Mutations in a minibinder against a Parcubacteria PD-(D/E)XK endonuclease-like domain-containing protein

A tyrosine on one of the target's helices stood at the heart of this binding site, with the edge of a β-sheet running nearby. The target was a PD-(D/E)XK endonuclease-like domain-containing protein from the Parcubacteria group, and its partner was a 63-residue minibinder. All structures were predicted, and every change in binding was computed from them rather than measured.

Target sequence: MRQERLIQLSPSSLSLYLECPKCFWLYKEKGIHRPKQTFALQNNFDAILKKYFDKFREMNKIPPELNGKIEGELFKNQELLNKWRNALNPALIYKHPEYNFMLVGGIDDCLFDGEYYIPIDFKTTGSNNFHFNSERYYQHQLDIYNFLLESNGYKTKKIAYLVYYKPEEVIANGVIQFQIAVKKMGTSDERAKKLFEEGIKTLQGPAPKSHSECQYCSWGNENI

Starting binder: MKKRFKVTYYPVDDDFDENFDVEKVLEFIDFDKMTSDGILLLMDKNGKFGIVTLTKKSDGEED

Backbone model:
């Protein structure tokens, strides 16, 4: 019988579920993590982009690379946005009505069109496939962001933007050139909720079978 | 060409080197190779950041 404890699920932990249910189970049930690669420059660039967008928010403008590519304006309430960004004390929360599980998320930025909130997510890590595979890799997190906004009383129109900052070239003295791409995606609260339920169901059961192609599960099996 | 792009500079850190030579950096950009809008992430000698935006001009638009 499972002990009652509040378990947090997030876009990143549910990404892990989608990649390999066993790795997800090991992480959430046993605290066993995949071996990680950490890229300090990528973390710094996310912080730099947030500051950059905040300066445009102060000016009541959008970054020029987004002109003609997005709807609405940058959401003006900086204090509320900072709460939505906070990974340590998440403000965007959905508590499951029956089980001791909570879905949480932090958004990078947000647009507002006078009636609806529209999440923006920066893609600064790991993927050069932004034109062909955005749905495969990122649909679930955008679904969750809109669902969490709705769950917290912020109306959405079921769209979100991925803003890709694709590194092109390192130029003299460490200057980095990025190519920009903006992808508008439709979202579904029902998909977000279904995925959350699937994660819950998985964690309420025994360790699931390894995905046949998962190279990480061998490491996890050795530690059980 | 550089003239087909609007080039705008924004300090990200307030104490980014105000004398950073952006024009020299732009000399290394192959604008003919650019297929979309872009940015340059700049870091000065003190580790402070700025951003240059490179956005394609509309027909008839000027600097």
């Amino acid at each position: 019988m499972r002990q009652e404890r509040l378990i947090q699920l997030s876009p990143s932990s549910l990404s892990l579920y989608l990649e390999c249910p066993k790795c997800f189970w090991l992480y959430k049930e046993k605290g066993i993590h995949r071996p990680k690669q950490t890229f300090a420059l990528q973390n710094n660039f996310d912080a730099i982009l947030k500051k950059y967008f905040d300066k445009f928010r102060e000016m009541n403008k959008i970054p020029p690379e987004l002109n003609g590519k997005i709807e609405g304006e940058l959401f003006k309430n900086q204090e509320l946005l900072n709460k939505w960004r906070n990974a340590l004390n998440p403000a965007l929360i959905y508590k499951h009505p029956e089980y001791n599980f909570m879905l949480v998320g932090g958004i990078d930025d947000c647009l507002f069109d006078g009636e609806y909130y529209i999440p923006i997510d920066f893609k600064t890590t790991g993927s050069n496939n932004f034109h062909f595979n955005s749905e495969r890799y990122y649909q679930h997190q955008l679904d969750i962001y809109n669902f969490l906004l709705e769950s917290n009383g912020y109306k959405t129109k079921k769209i979100a933007y991925l803003v890709y900052y694709k590194p092109e070239e390192v130029i003299a003295n460490g200057v980095i050139q990025f190519q920009i791409a903006v992808k508008k995606m439709g979202t579904s609260d029902e998909r977000a909720k279904k995925l959350f339920e699937e994660g819950i169901k998985t964690l309420q059961g025994p360790a699931p079978k390894s995905h046949s192609e998962c190279q990480y599960c061998s490491w996890g099996n050795e530690n059980i | 060409m550089k003239k087909r792009f609007k080039v705008t500079y924004y300090p990200v850190d307030d104490d980014f080197d105000e004398n950073f030579d952006v024009e020299k950096v732009l000399e290394f950009i192959d604008f003919d190779k650019m297929t979309s809008d872009g940015i340059l992430l700049l870091m000065d000698k003190n580790g402070k950041f700025g951003i240059v935006t490179l956005t394609k001009k509309s027909d008839g638009e000027e600097d």

That tyrosine, Y52, met binder residues Y10, V12 and I51 in the starting model. The binder's second strand and the loop before it made backbone hydrogen bonds to the target's I176, F178 and I180, while binder D13, D14 and D37 formed salt bridges with target K51, K55 and K69, respectively. Each round tested a mutation against the baseline, the best design up to that point.

1. T53→S scored above the starting design. In the binder's third strand, threonine had rested against target P64. Serine kept that contact and added a hydrogen bond to target E65, perhaps because the hydroxyl could turn more freely without the neighbouring methyl group. The mutation was carried forward.

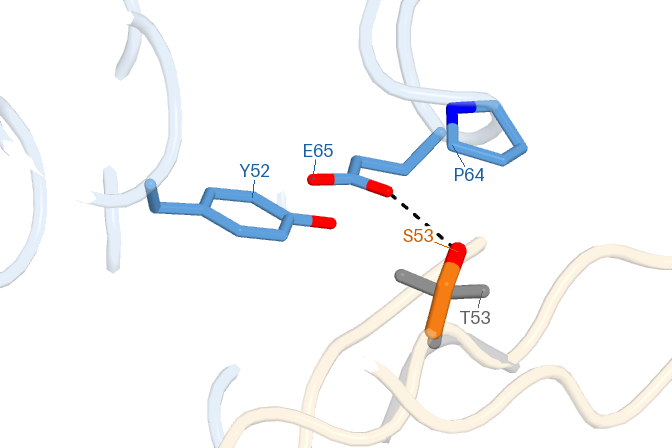
T53→S, with the old side chain in gray, the new one in orange, and target residues Y52, P64 and E65 in blue. Each close-up shows one of several predicted models, with close polar atoms joined by dashes; the text goes by what most predictions agree on, which may be fewer bonds.

2. Y10→M was predicted to strengthen binding. The tyrosine in the binder's first strand had touched target Y52, F56 and P64. Methionine retained Y52 and F56 and reached K55 and M59, while binder T8 took up contact with P64. A flexible, nonpolar chain probably followed this helical surface better than a rigid ring. M10 joined S53 in the baseline.

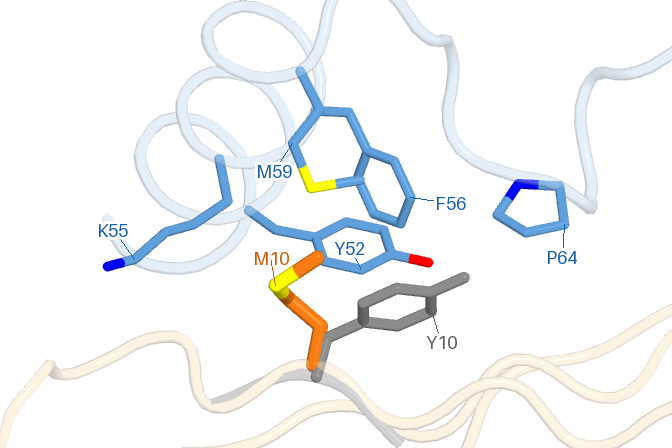
Y10→M beside target residues Y52, K55, F56, M59 and P64.

3. I39→L scored about level with the baseline. This second-strand residue kept its contacts with target Y165, F178 and I180 and its backbone hydrogen bond to F178, while trading E65 for Y52. The largely hydrophobic pocket seemed to accept either branching pattern, and I39 stayed.

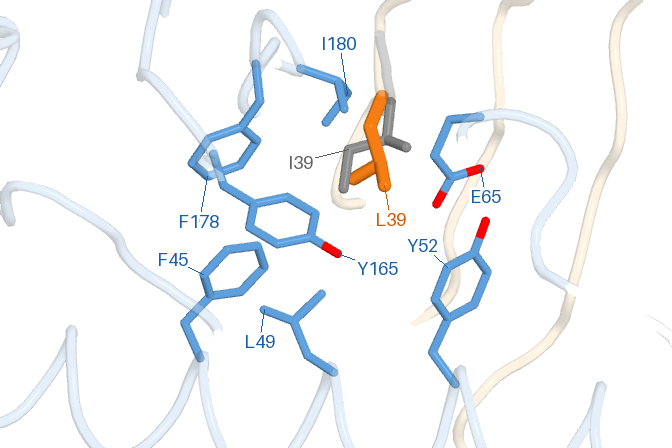
I39→L among target residues including Y52, E65, Y165, F178 and I180.

4. D13→P gave a far poorer predicted binder. The aspartate, in a binder loop, had formed a salt bridge with target K51, whereas proline only grazed K55. Losing the charge pair was a likely cause, although proline could also have strained the loop by restricting its backbone. D13 was retained.

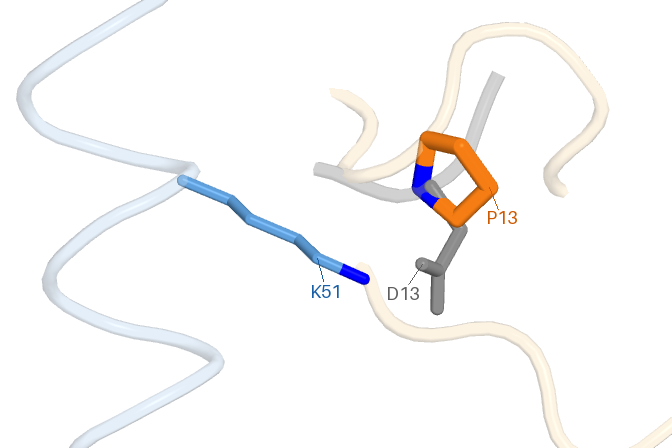
D13→P shown with target residue K51.

5. I39→V left predicted binding essentially unchanged. The shorter side chain no longer reached target F178, but it still met E65, Y165 and I180, and the backbone hydrogen bond to F178 held. A slightly smaller hydrophobic residue apparently sufficed here. With nothing gained, the baseline kept isoleucine.

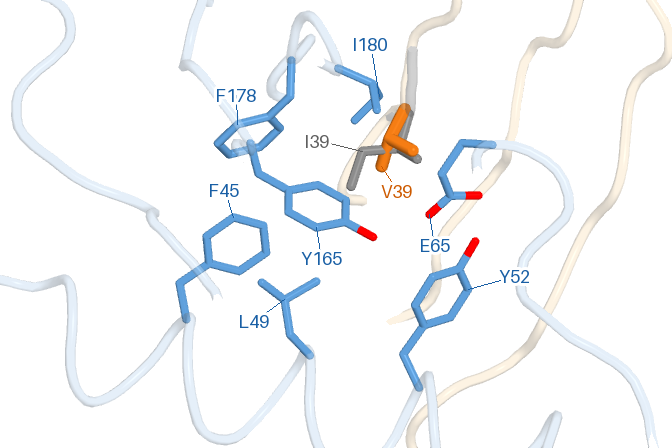
I39→V with nearby target residues, including E65, Y165, F178 and I180.

6. M34→T made little difference to the score. Methionine in this binder loop had only brushed target Q177, and threonine formed a hydrogen bond with it. Meanwhile, binder I39 lost contact with target I180. The two changes may have cancelled, or each may have mattered little. The mutation was not kept.

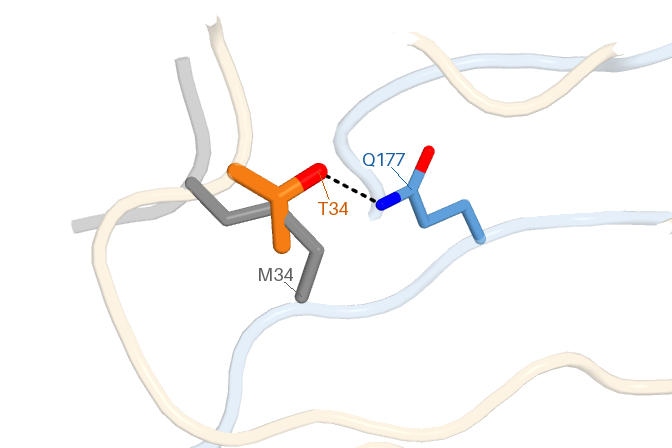
M34→T next to target residue Q177.

7. V12→E was predicted to weaken binding sharply. From its binder loop, valine had nestled against target K51 and Y52. Glutamate lost both and made only glancing contact with K55, forming no salt bridge despite the nearby lysines. A compact nonpolar group seemed better suited to the tyrosine ring and the hydrocarbon part of K51, and V12 remained.

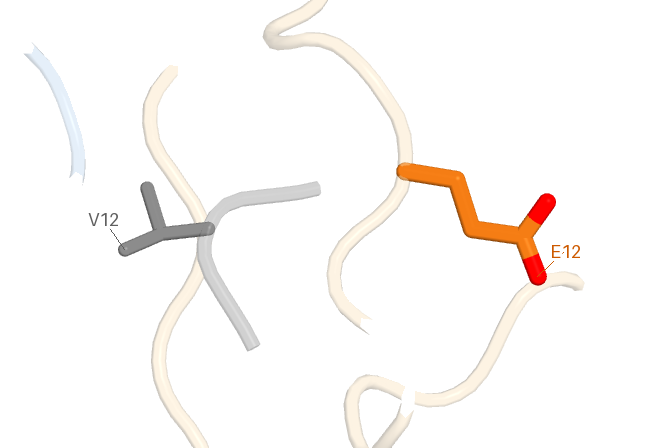
V12→E, with the old binder laid onto the new pose and no target residue near enough to be drawn.

8. I51→Y scored far below the baseline and was dropped. Isoleucine in the binder's third strand had leaned on target Y52. The variant could not be placed reliably on the target, so its contacts offered no explanation. One possibility was that the larger ring crowded the interface or disturbed the binder's own fold.

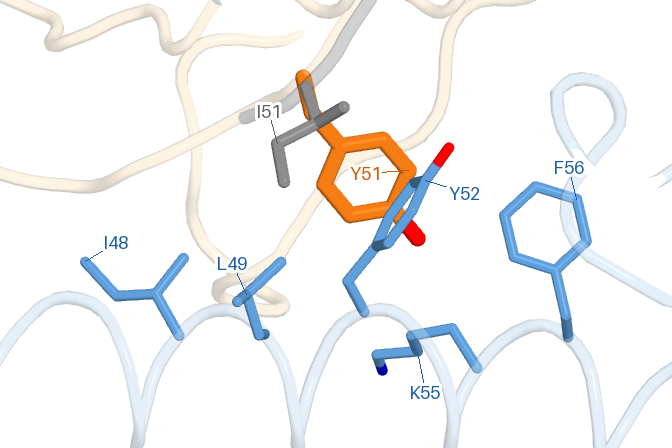
I51→Y with target residues I48, L49, Y52, K55 and F56.

9. L40→D produced a much poorer predicted binder. Leucine in the second strand had lain against target Q177. Aspartate kept that contact, hydrogen-bonded to Q177 and also touched V175. Elsewhere, however, binder M43 lost its backbone hydrogen bond to target G174, and binder F28 slid from target I171 to A172. Aspartate is charged and a poor strand former, so it may have unsettled the pairing of the sheets. L40 stayed.

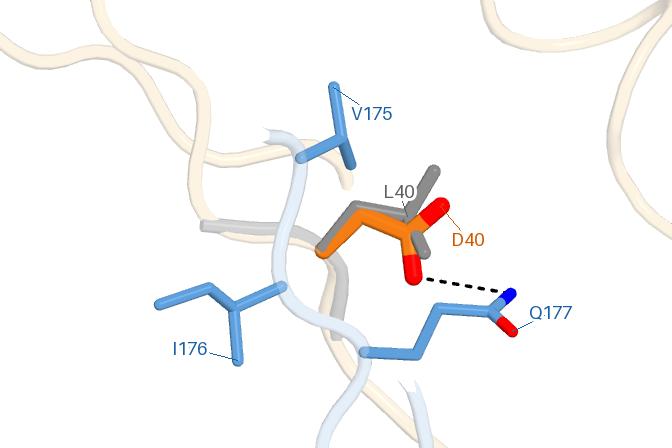
L40→D alongside target residues V175, I176 and Q177.

10. M43→T was neutral for predicted binding. Both residues, at this position in the binder's second strand, made the same backbone hydrogen bond to target G174. Because the contact ran through the main chain, the side chain probably mattered little. The baseline was unchanged.

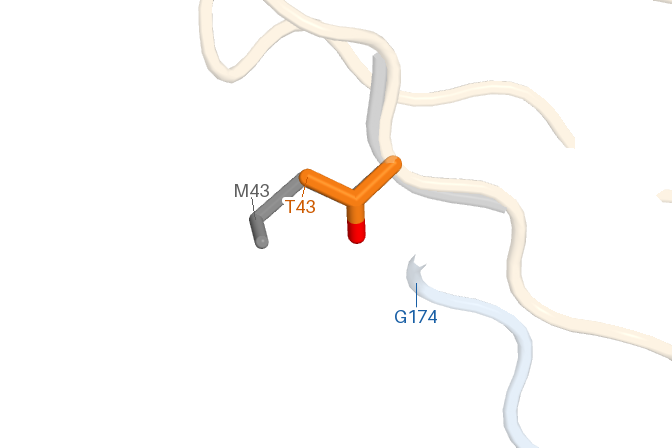
M43→T beside target residue G174.

11. I39→N scored far below the baseline and was set aside. Asparagine preserved the backbone hydrogen bond to target F178 and still touched Y165 and I180, but lost the side-chain contacts with E65 and F178. Leucine and valine had each given up one of those at no evident cost, so the likelier problem was a polar amide buried among hydrophobic groups.

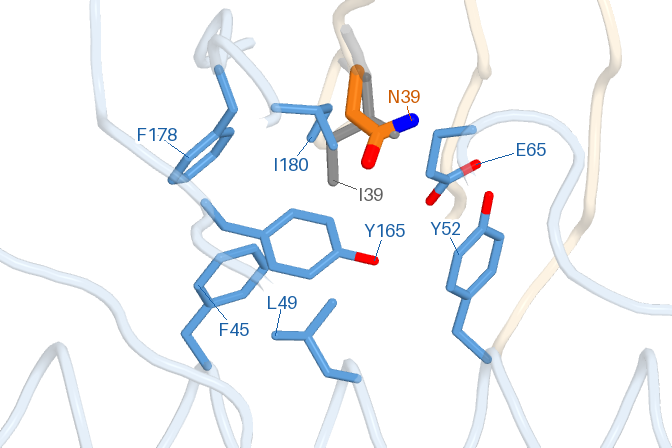
I39→N amid target residues including F45, L49, Y165, F178 and I180.

12. T8→F weakened predicted binding severely. Threonine in the binder's first strand had been touching target P64 since round 2. With phenylalanine, no dependable arrangement of the complex emerged. The ring may have been too bulky for the space, though there were no trustworthy contacts to confirm this. T8 was kept.

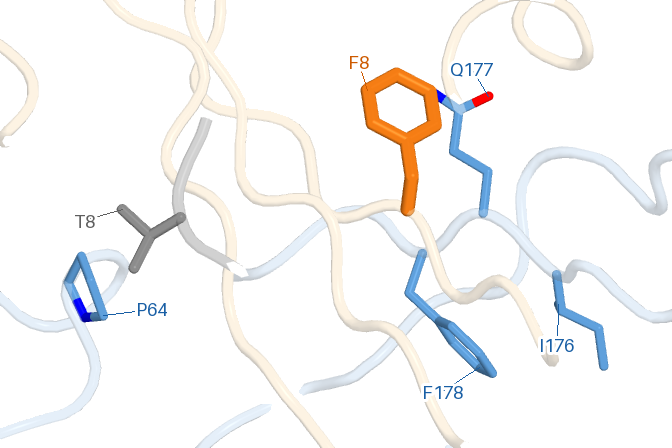
T8→F, with the variant laid onto the earlier design's pose, near target residues P64, I176, Q177 and F178.

13. S36→L was neither a better nor a poorer predicted binder. Serine in this binder loop had both touched target Q179 and hydrogen-bonded to it, and leucine kept the contact without the bond. That bond was perhaps worth little, as is common where water competes for the same groups. The baseline retained serine.

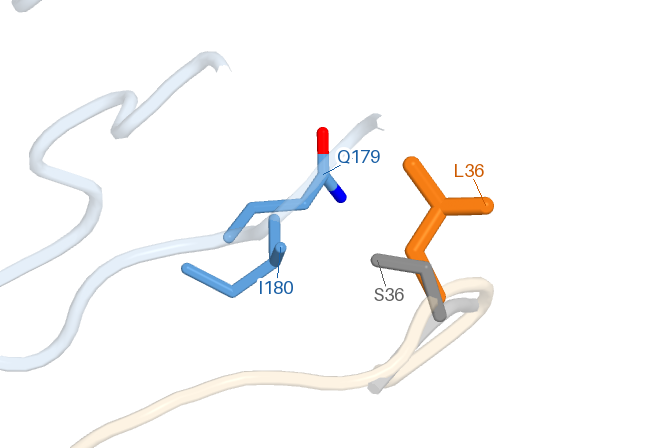
S36→L next to target residues Q179 and I180.

14. V12→D was predicted to weaken binding greatly and was not adopted. Like valine, aspartate touched target K51 and Y52, and it added contact with I48 and a hydrogen bond to the Y52 backbone. Farther away, binder L40 gained contact with target V175, while binder M43 lost its backbone bond to target G174. Together with the glutamate result, this suggested that a negative charge was costly at position 12, even when the side chain fitted.

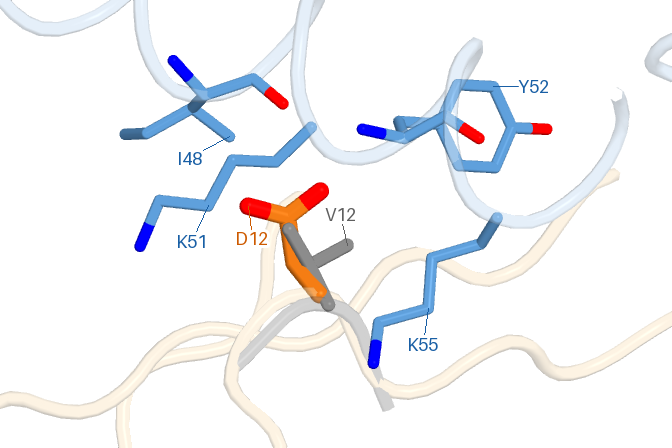
V12→D with target residues I48, K51, Y52 and K55.

15. T8→L yielded a far poorer predicted binder. Where threonine had sat against target P64, leucine left the binder's placement uncertain, with no contacts to interpret. Both an aromatic and an aliphatic replacement had now fared badly, hinting that threonine's small size, hydroxyl or strand-favoring branched shape mattered. T8 again stayed.

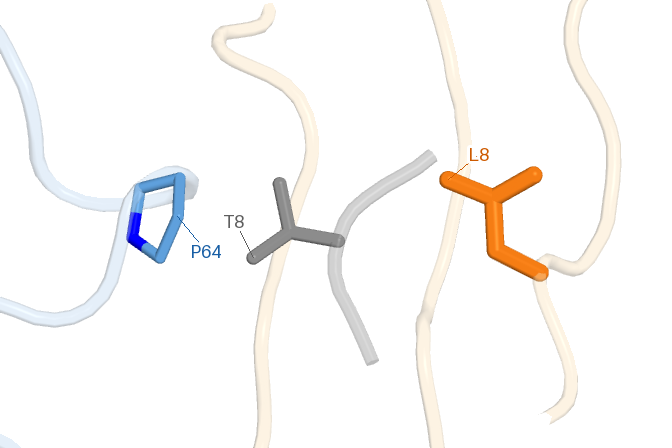
T8→L near target residue P64, with the variant superimposed on the earlier design's pose.

16. S53→L scored far below the baseline and was discarded. Serine had touched target P64 and hydrogen-bonded to E65, whereas the leucine variant gave no credible bound structure. Leucine is larger and has no hydroxyl. The order of serine, then threonine, then leucine was consistent with a tight spot that favored a small hydrogen-bond donor.

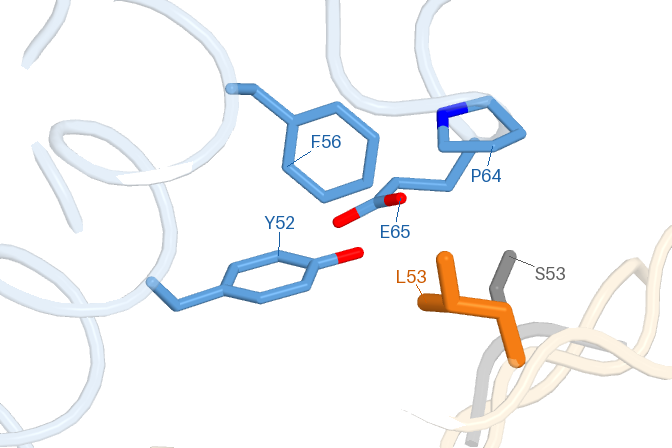
S53→L beside target residues Y52, F56, P64 and E65.

17. F28→L gave a better predicted binder. In the binder's helix, both phenylalanine and leucine lay against target I171, so the contacts alone did not explain the gain. The smaller aliphatic side chain may simply have fitted more comfortably. The mutation entered the baseline.

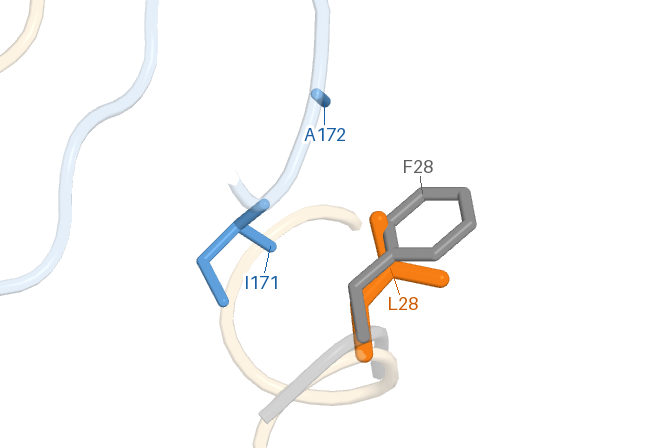
F28→L with target residues I171 and A172.

The best design overall was Y10→M + F28→L + T53→S. It scored far above the starting binder, and its interface was predicted with confidence.

Final binder: MKKRFKVTYMPVDDDFDENFDVEKVLELIDFDKMTSDGILLLMDKNGKFGIVSLTKKSDGEED

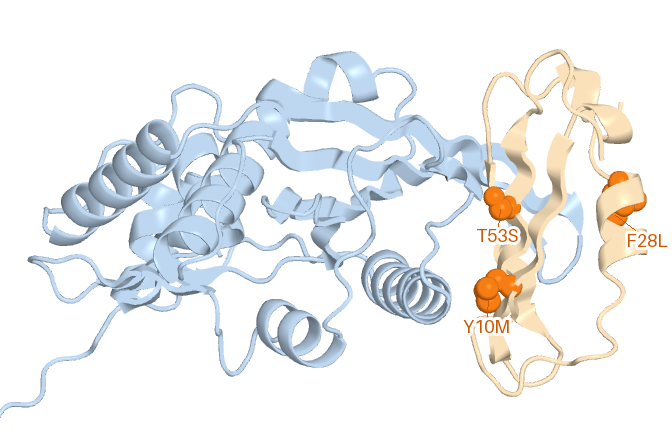
The whole final complex, with the target in pale blue, the binder in pale orange, and the side chains that differ from the start as orange spheres.

The predictions favored a binder that covered the target's Y52 helix with moderately sized nonpolar side chains: methionine at binder position 10, valine at 12 and isoleucine at 51. Binder aspartates at 13, 14 and 37 paired with target lysines around that patch, though only position 13 was tested. Beside target P64 and E65, the preference was for small hydroxyl-bearing residues, threonine at binder position 8 and serine at 53.

Along the target's sheet edge, the favored designs kept backbone hydrogen bonds from binder positions 37, 39, 41 and 43. Isoleucine, leucine and valine served about equally at 39, and leucine was preferred at 40 and at 28, the latter facing target I171. Binder positions 34, 36 and 43 each tolerated the one replacement tried.

The changes to avoid, by these predictions, were acidic residues at binder positions 12 and 40, asparagine at 39, proline at 13, and bulkier side chains at 8, 51 and 53. An added hydrogen bond did not make up for putting aspartate in place of a well-seated hydrophobic residue.